Side-chain changes in a minibinder designed against TorS

The surface covered by the binder consisted mainly of two helices and the loops beside them, where exposed nonpolar side chains lay among several arginines. It belonged to the hybrid sensory histidine kinase TorS from Gemmataceae, and the sequence used may be a single domain of that protein. All structures and outcomes described here were predicted by computation, and none was measured.

Target sequence: MSEAPGVLLIDPDPVERDRLRRELEERGWRVCVAEDAAAAVRLCEERPAEFRAAVVDLQLPGLQGARVLAGLGAVAPALARVAMSAGLAPYSVAAFRRLTRTPLLAKPVHAADLDSVLGELVAATV

Starting binder, 65 residues: SLTQKEKEEKEDEQLESAFVYAVGAPEYSPEEKELGRQGIEAYEKKDRKRIKEVVDEFLEFQDSQ

This is the structural model for those sequences.
């Protein structure tokens, strides 16, 4: 209750990852980063109450992004999940959102937009 | 700006991500997981027509539930 809400950020681009982490921390989030799917799942398994949301870049190598999102649903069902991706087309965005019921943000992601989406998702899961 | 082929590749990759999610996530029925596997196979074969057919079948199944 007294700690800032925890967000798990999974993004393979270190420049983008460091920028988003810093900007989200400035807005009051506590951000923990993971470079790959296994690390993200392990963090959620070991620290199940620590994170309220996860933000996942779908373009992790080997299509790990979607696998991370699915795996997090299994180990942490209450965790809010947000996807990010570059090069979005309207048809595929609509299909992804309908098939997965998961927010999908277009890269480059502005921290203000992510903050707004995370805030709504975390409030909804209380 | 992306060429038409590059746009199609990005679109298909994103559709594959939705299929991968469906195969792995626990909230999906066996029927939805099978459709997800068919979508992944279509993507691997670069069969764009089949990819879109699988999306339509998936959405129709979901609408029927």
């Amino acid at each position: 209750m007294s700690e800032a809400p925890g967000v798990l950020l999974i993004d393979p681009d270190p420049v983008e990852r460091d920028r988003l982490r810093r900007e989200l921390e400035e807005r009051g989030w506590r951000v923990c980063v993971a470079e790959d799917a296994a690390a993200a799942v392990r963090l959620c398994e070991e620290r199940p109450a620590e994170f309220r949301a996860a933000v996942v870049d779908l373009q992790l190598p080997g299509l790990q992004g979607a696998r991370v999102l699915a795996g997090l649903g299994a180990v942490a069902p209450a965790l809010a999940r947000v996807a990010m991706s570059a090069g979005l087309a309207p048809y595929s965005v609509a299909a992804f959102r309908r098939l997965t019921r998961t927010p999908l943000l277009a890269k480059p992601v502005h921290a203000a937009d992510l903050d707004s989406v995370l805030g709504e998702l975390v409030a909804a899961t209380v | 700006s992306l060429t038409q082929k590059e746009k199609e590749e990005k679109e298909d990759e994103q559709l594959e991500s939705a299929f991968v999610y469906a195969v792995g996530a626990p909230e999906y029925s066996p029927e939805e997981k099978e459709l997800g596997r068919q979508g992944i196979e279509a993507y691997e074969k670069k069969d764009r027509k089949r990819i879109k057919e699988v999306v339509d079948e998936f959405l129709e199944f979901q609408d029927s539930q």

The binder's first helix lay across target residues including L63, A66, L69, S92 and F96. The loop after it reached A70, A74 and L99, and the third helix met Y91, R98 and L99. Each candidate was made from the best design so far and compared with it. Mutations always refer to the binder.

The first candidate carried Q14->V in the first helix, where the glutamine had packed against and hydrogen-bonded to target S92. The modelled interface improved, and this became the best design so far. Valine gave up the hydrogen bond but kept the packing and added target F96, while binder E11 lost contact with Y91. A compact nonpolar group probably suited the neighbouring aromatic ring better than an amide did.

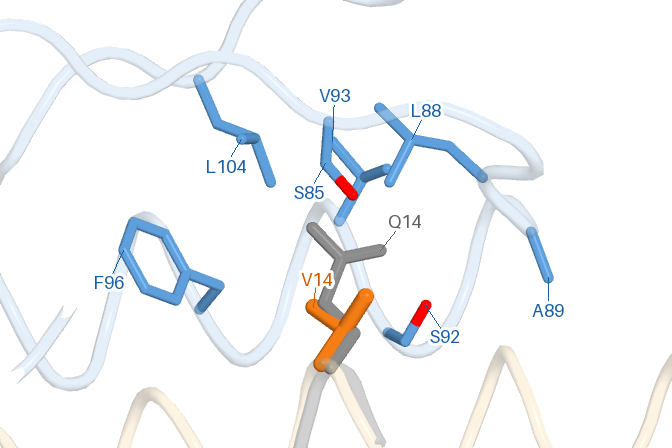
Q14->V near target S92 and F96, with the old side chain in gray, the new one in orange and target residues in blue. In every panel, a dashed line is a polar contact in that particular model; the text counts only contacts that most of the models share.

E11->D and A18->W were then combined in the same helix. E11 had rested on target A89 and S92, and A18 on F96 and L99. The candidate ranked far lower, and no reliable bound arrangement was predicted. Tryptophan may have been too large for the space an alanine had filled, although the shortened acid could also have contributed.

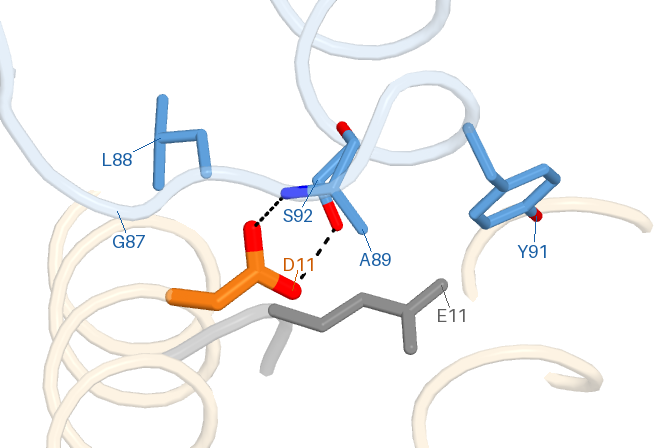
E11->D with target A89, Y91 and S92.

In the binder's loop, A25->S altered a residue that lay against target A70. The ranking was essentially unchanged, and alanine was retained. Serine only grazed A70, and binder S17 gained contact with L58, suggesting that little depended on the alanine's packing.

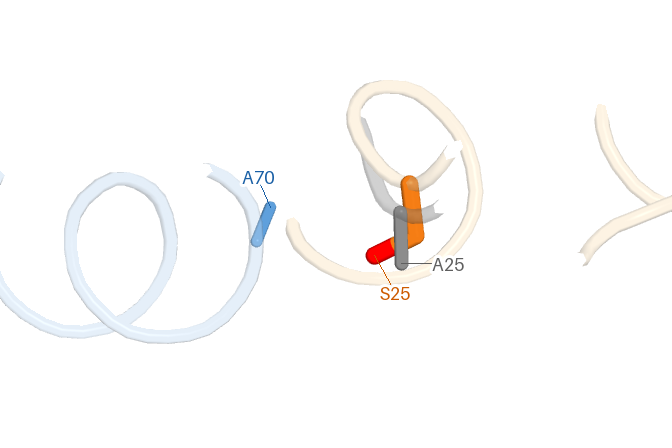
A25->S beside target A70.

Another candidate paired E11->Y with Y28->H. The glutamate had touched target A89 and S92, and the loop tyrosine had hydrogen-bonded to the backbone of L99. The modelled interaction got weaker. Both new residues made only marginal contact, with S92 and L99 respectively. Binder L15 also left Y91 and S92, and A25 left A70. Histidine was probably too short to supply the backbone bond, but its effect could not be separated from that of Y11.

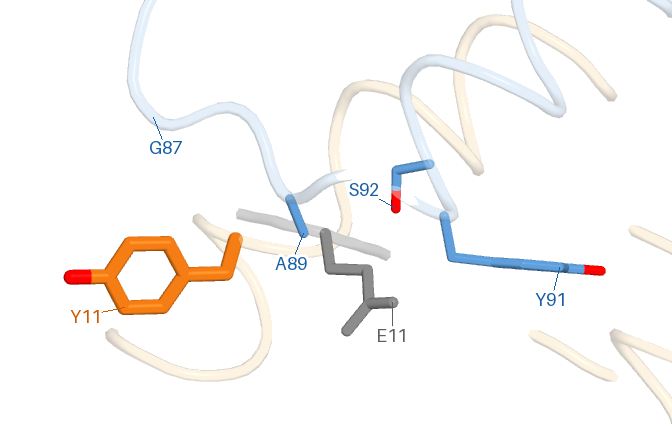
E11->Y with target A89, Y91 and S92.

V20->Y replaced a first-helix valine that sat on target A66 and R67, and Q62->Y a third-helix glutamine that only brushed R98 and L99. This candidate was expected to be a much weaker binder. Y20 lay on L63 instead, and Y62 on R98. Binder V55 and D56 gained contacts with Y91, but L15, A25 and L59 each lost one. The two large rings may have shifted how the helices sat on the target.

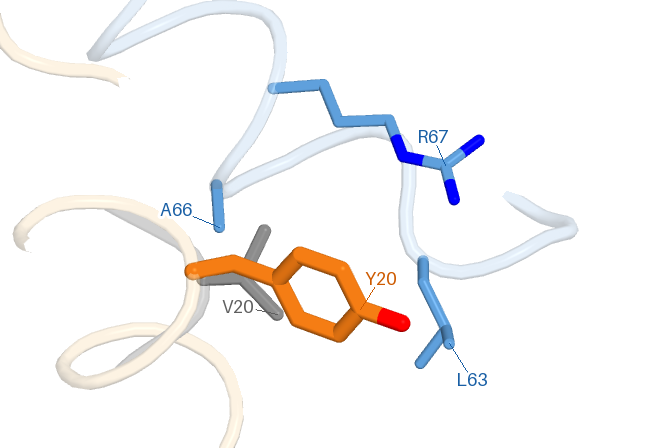
V20->Y among target L63, A66 and R67.

Q62->R changed the same lightly engaged glutamine on its own. The predicted interaction stayed about level, and the mutation was set aside. Arginine hydrogen-bonded to the backbone of target L99 and packed against R101, but this brought two positive charges together, perhaps cancelling the gain.

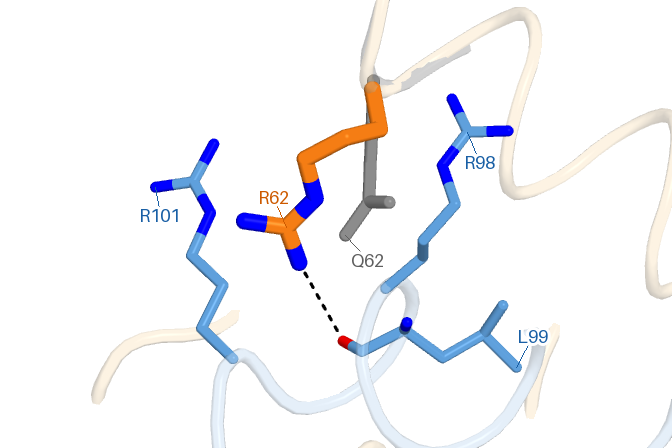
Q62->R with target R98, L99 and R101.

Next came L15->F and K52->L, on either side of the binder's contact with target Y91. The first-helix leucine had packed on Y91 and S92, and the third-helix lysine on Y91. The modelled interface deteriorated sharply. Phenylalanine kept both partners, whereas L52 scarcely reached the tyrosine. Binder S17, V55 and D56 gained contacts, while E11 lost A89 and P26 lost A74. Extra bulk at 15 or shorter reach at 52 could have disturbed the fit.

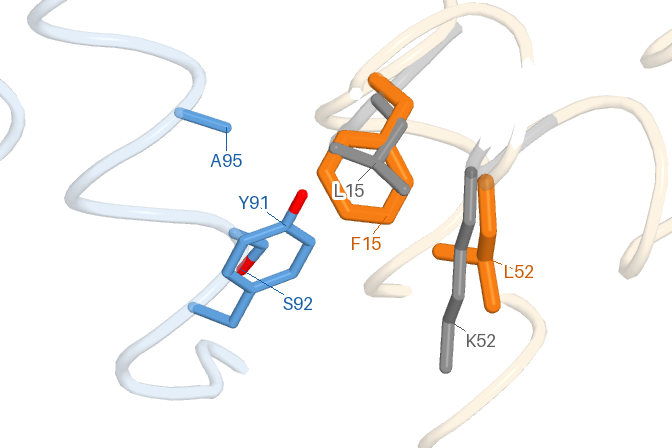
L15->F and K52->L around target Y91, S92 and A95.

E11->R and Q62->H were tested together, replacing the glutamate on target A89 and S92 and the glutamine at the edge of R98 and L99. A much weaker interaction was predicted. R11 touched A89 and made a backbone hydrogen bond with S92, and H62 bonded to R101, but binder K52 lost Y91 and A25 lost A70. Reversing a charge may have been costly against this arginine-rich target, though neither mutation was isolated.

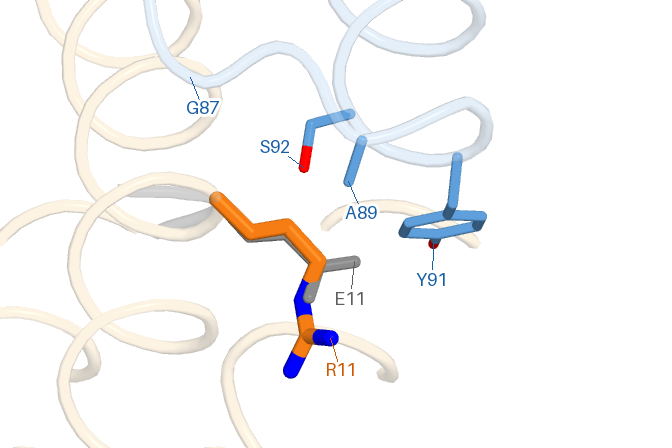
E11->R with target A89, Y91 and S92.

K52->F alone put an aromatic ring in place of the lysine lying on target Y91. The candidate ranked lower. Phenylalanine still packed on the tyrosine, but binder L15 no longer did, and A25 lost A70. Lysine's slender, flexible chain possibly shared Y91 with L15 more easily than a rigid ring could.

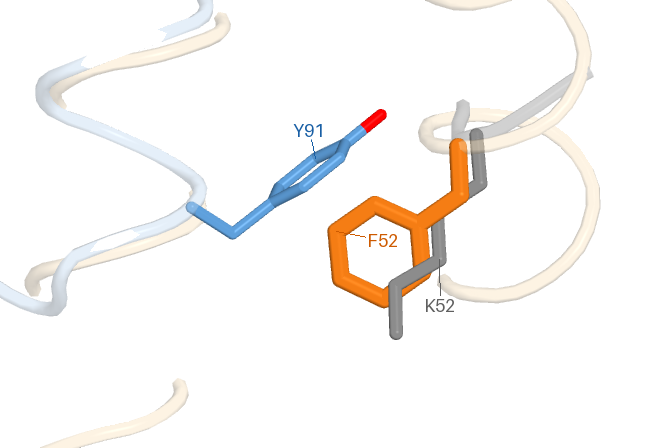
K52->F beside target Y91.

The neighbouring mutation I51->M involved a third-helix residue with no consistent target contact. The modelled interaction became weaker. Methionine did not engage the target either, and the only contact lost was that of binder A25 with A70. The contacts offered no clear explanation.

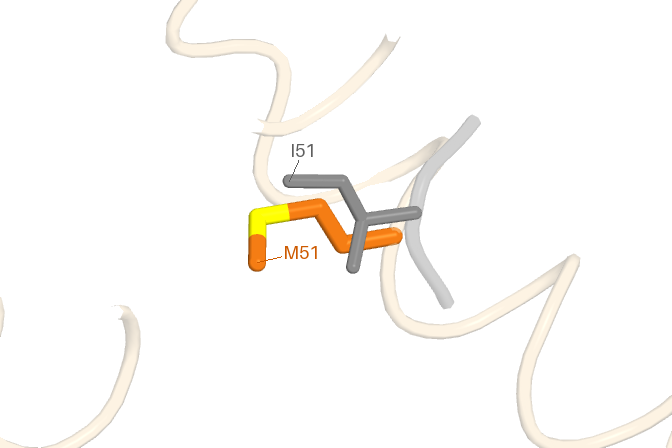
I51->M, with no target residue close enough to be drawn.

Two nonpolar residues of the first helix were exchanged in L15->M and V20->L. The leucine had touched target Y91 and S92, and the valine A66 and R67. The result was expected to be a weaker binder. M15 traded Y91 for A95 and F96, and L20 kept only A66. Binder K10, Y21 and Y28 gained packing, while E11, V14 and A25 lost some. The longer side chains seemed to rearrange the interface without fitting it better.

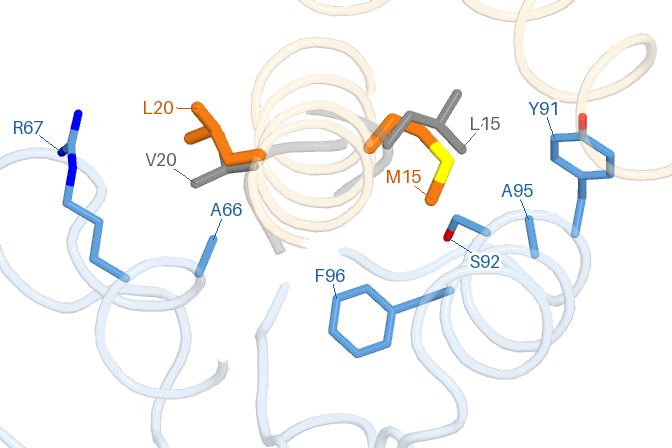
L15->M and V20->L with target A66, R67, Y91, S92, A95 and F96.

E27->S removed a loop glutamate that formed a salt bridge with target R81, and was accompanied by Q62->R at the glutamine bordering R98 and L99. The candidate ranked higher, and both mutations were carried forward. S27 made no lasting contact, and binder A25 lost its packing on A70. R62 bonded to the backbone of R98 and lay against the like-charged R101. Since Q62->R alone had been neutral, the gain presumably came from E27->S or from the pairing. The contacts did not show why giving up a salt bridge would help.

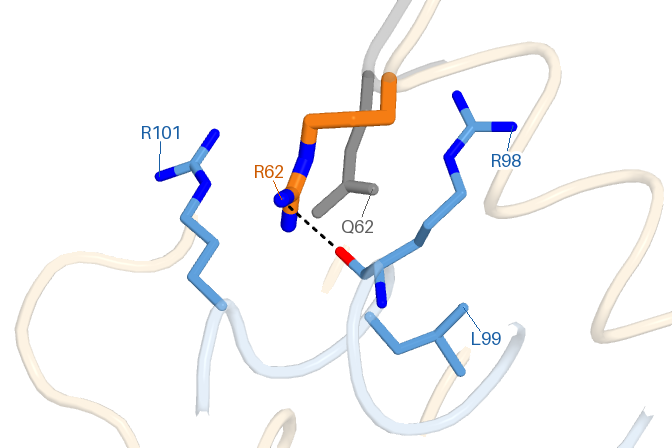
Q62->R with target R98, L99 and R101.

A25->S was tried again on this background, where the alanine only skimmed target A70. The modelled interface neither improved nor deteriorated, so alanine stayed. Serine touched A70 just as lightly, consistent with either small side chain being acceptable there.

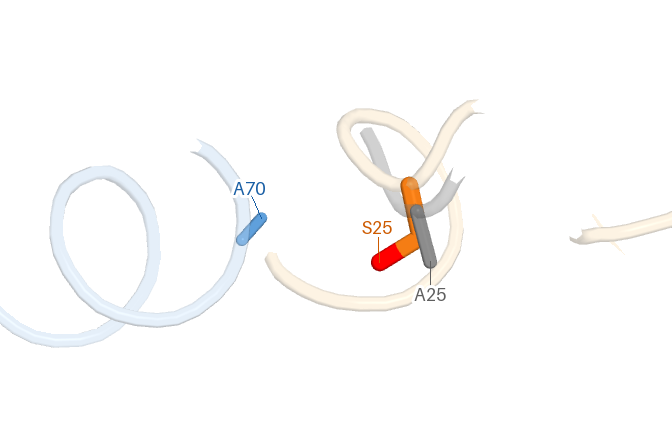
A25->S next to target A70.

L35->Y in the second helix was combined with I51->M in the third, neither original residue having a regular partner on the target. The candidate ranked about the same and was not adopted. Both replacements stayed clear of the target, although binder V55 gained contact with A95. Whether the tyrosine or the changed background offset the earlier cost of I51->M was unclear.

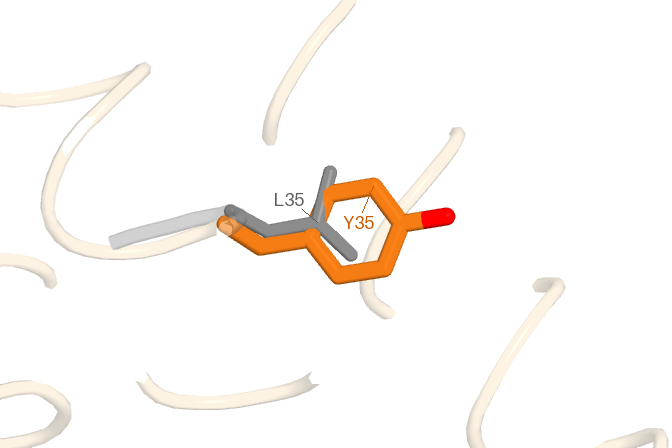
L35->Y, with no target residue near enough to be shown.

K52->R and R62->H were both in the third helix. K52 had packed on target Y91, while R62 had bonded to the backbone of R98 and lain against R101. The modelled interaction got much weaker. R52 kept Y91, and H62 kept the backbone bond while packing on L99 instead of R101. These modest changes did not account for so large a drop, although every candidate that replaced K52 or placed histidine at 62 had ranked lower.

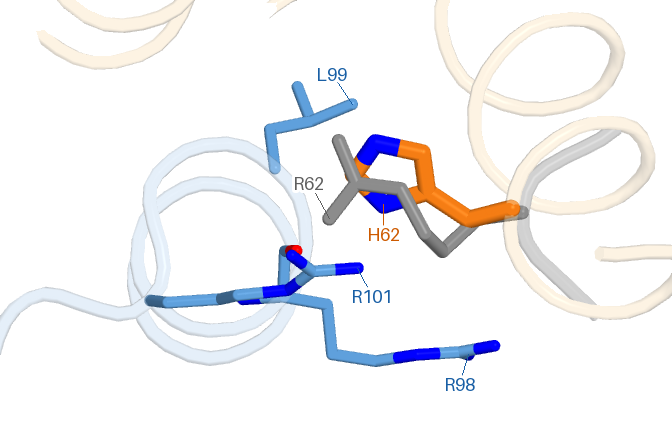
R62->H with target R98, L99 and R101.

In the first helix, E16->Y replaced a glutamate resting on target L63, and G24->E a glycine that hardly met A70. The modelled interaction got stronger, making this the best design so far. Y16 packed on L63, and E24 lay along R67 and formed a salt bridge with it. Binder E13 gained a hydrogen bond to Q59 and packing on L63, and V20 regained R67. An aromatic ring against leucine and an acid against arginine were both plausible gains, but their shares were unknown.

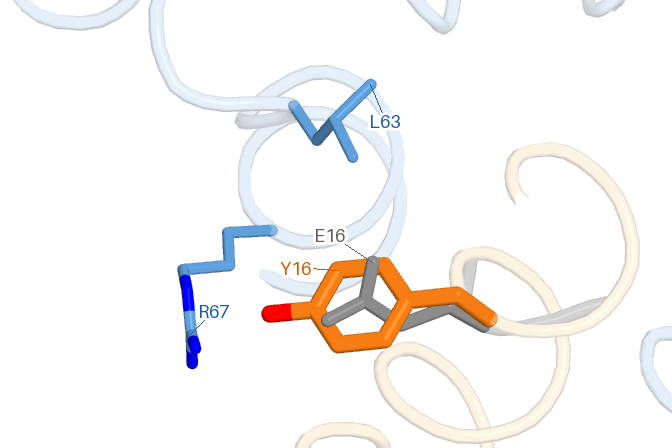
E16->Y with target L63 and R67.

Y21->N and A25->P were introduced around the end of that helix. The tyrosine had packed on target L69, A70 and T100 and hydrogen-bonded to R81, whereas the alanine had only edged A70. The modelled interface deteriorated greatly. Asparagine kept all those partners except A70, and proline just reached A74. Binder V14, Y16 and S17 gained contacts, but E13 lost its bond to Q59, V14 left S92 and L15 left Y91. Loss of the ring's bulk, or proline's constraint on the loop, may have displaced the helix.

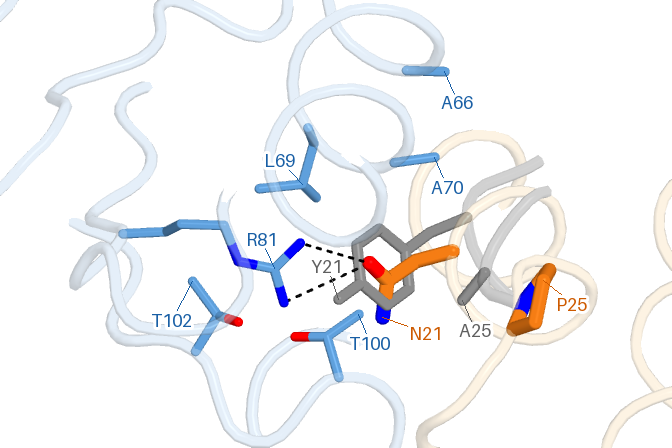
Y21->N and A25->P with target L69, A70, R81 and T100.

The best design overall carried Q14->V, E16->Y, G24->E, E27->S and Q62->R. It ranked far higher than the starting binder, and its interface was predicted with confidence.

Final sequence: SLTQKEKEEKEDEVLYSAFVYAVEAPSYSPEEKELGRQGIEAYEKKDRKRIKEVVDEFLEFRDSQ

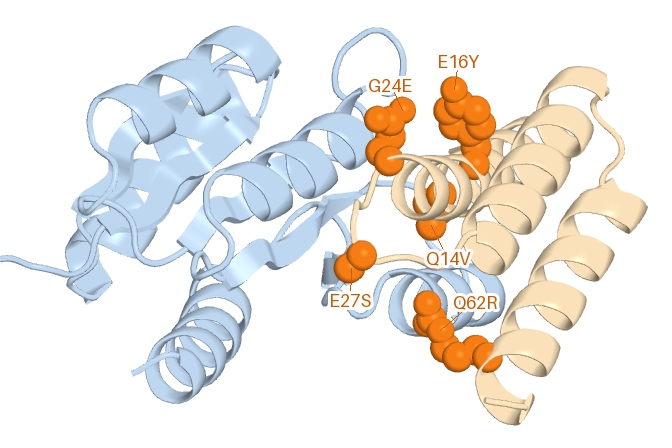
The final complex, with the target in pale blue, the binder in pale orange and side chains that differ from the start as orange spheres.

The predictions favored a first helix with compact nonpolar side chains along its contact face: V14 on target S92 and F96, L15 on Y91 and S92, A18 on F96 and L99, and V20 on A66 and R67. Only the valine at 14 was shown to help on its own. Larger groups fitted nearby, with Y21 spanning L69, A70, T100 and R81, and the jointly introduced Y16 and E24 meeting L63 and R67. Target L99 was a hub, contacted also by binder F19, Y28, F58 and L59. The preferred third helix kept lysine at 52 against Y91 and aspartate at 63 opposite R98, with arginine at 62 accepted alongside serine at 27.

The predictions argued against phenylalanine at 52 and, less consistently, methionine at 51. On the evidence of paired mutations only, they also disfavored enlarging positions 15, 18 or 20, replacing E11, Y21 or Y28, and placing proline at 25 or histidine or tyrosine at 62. New hydrogen bonds did not reliably raise the ranking, and the favored designs preserved the existing nonpolar packing while adding to it with well-matched side chains.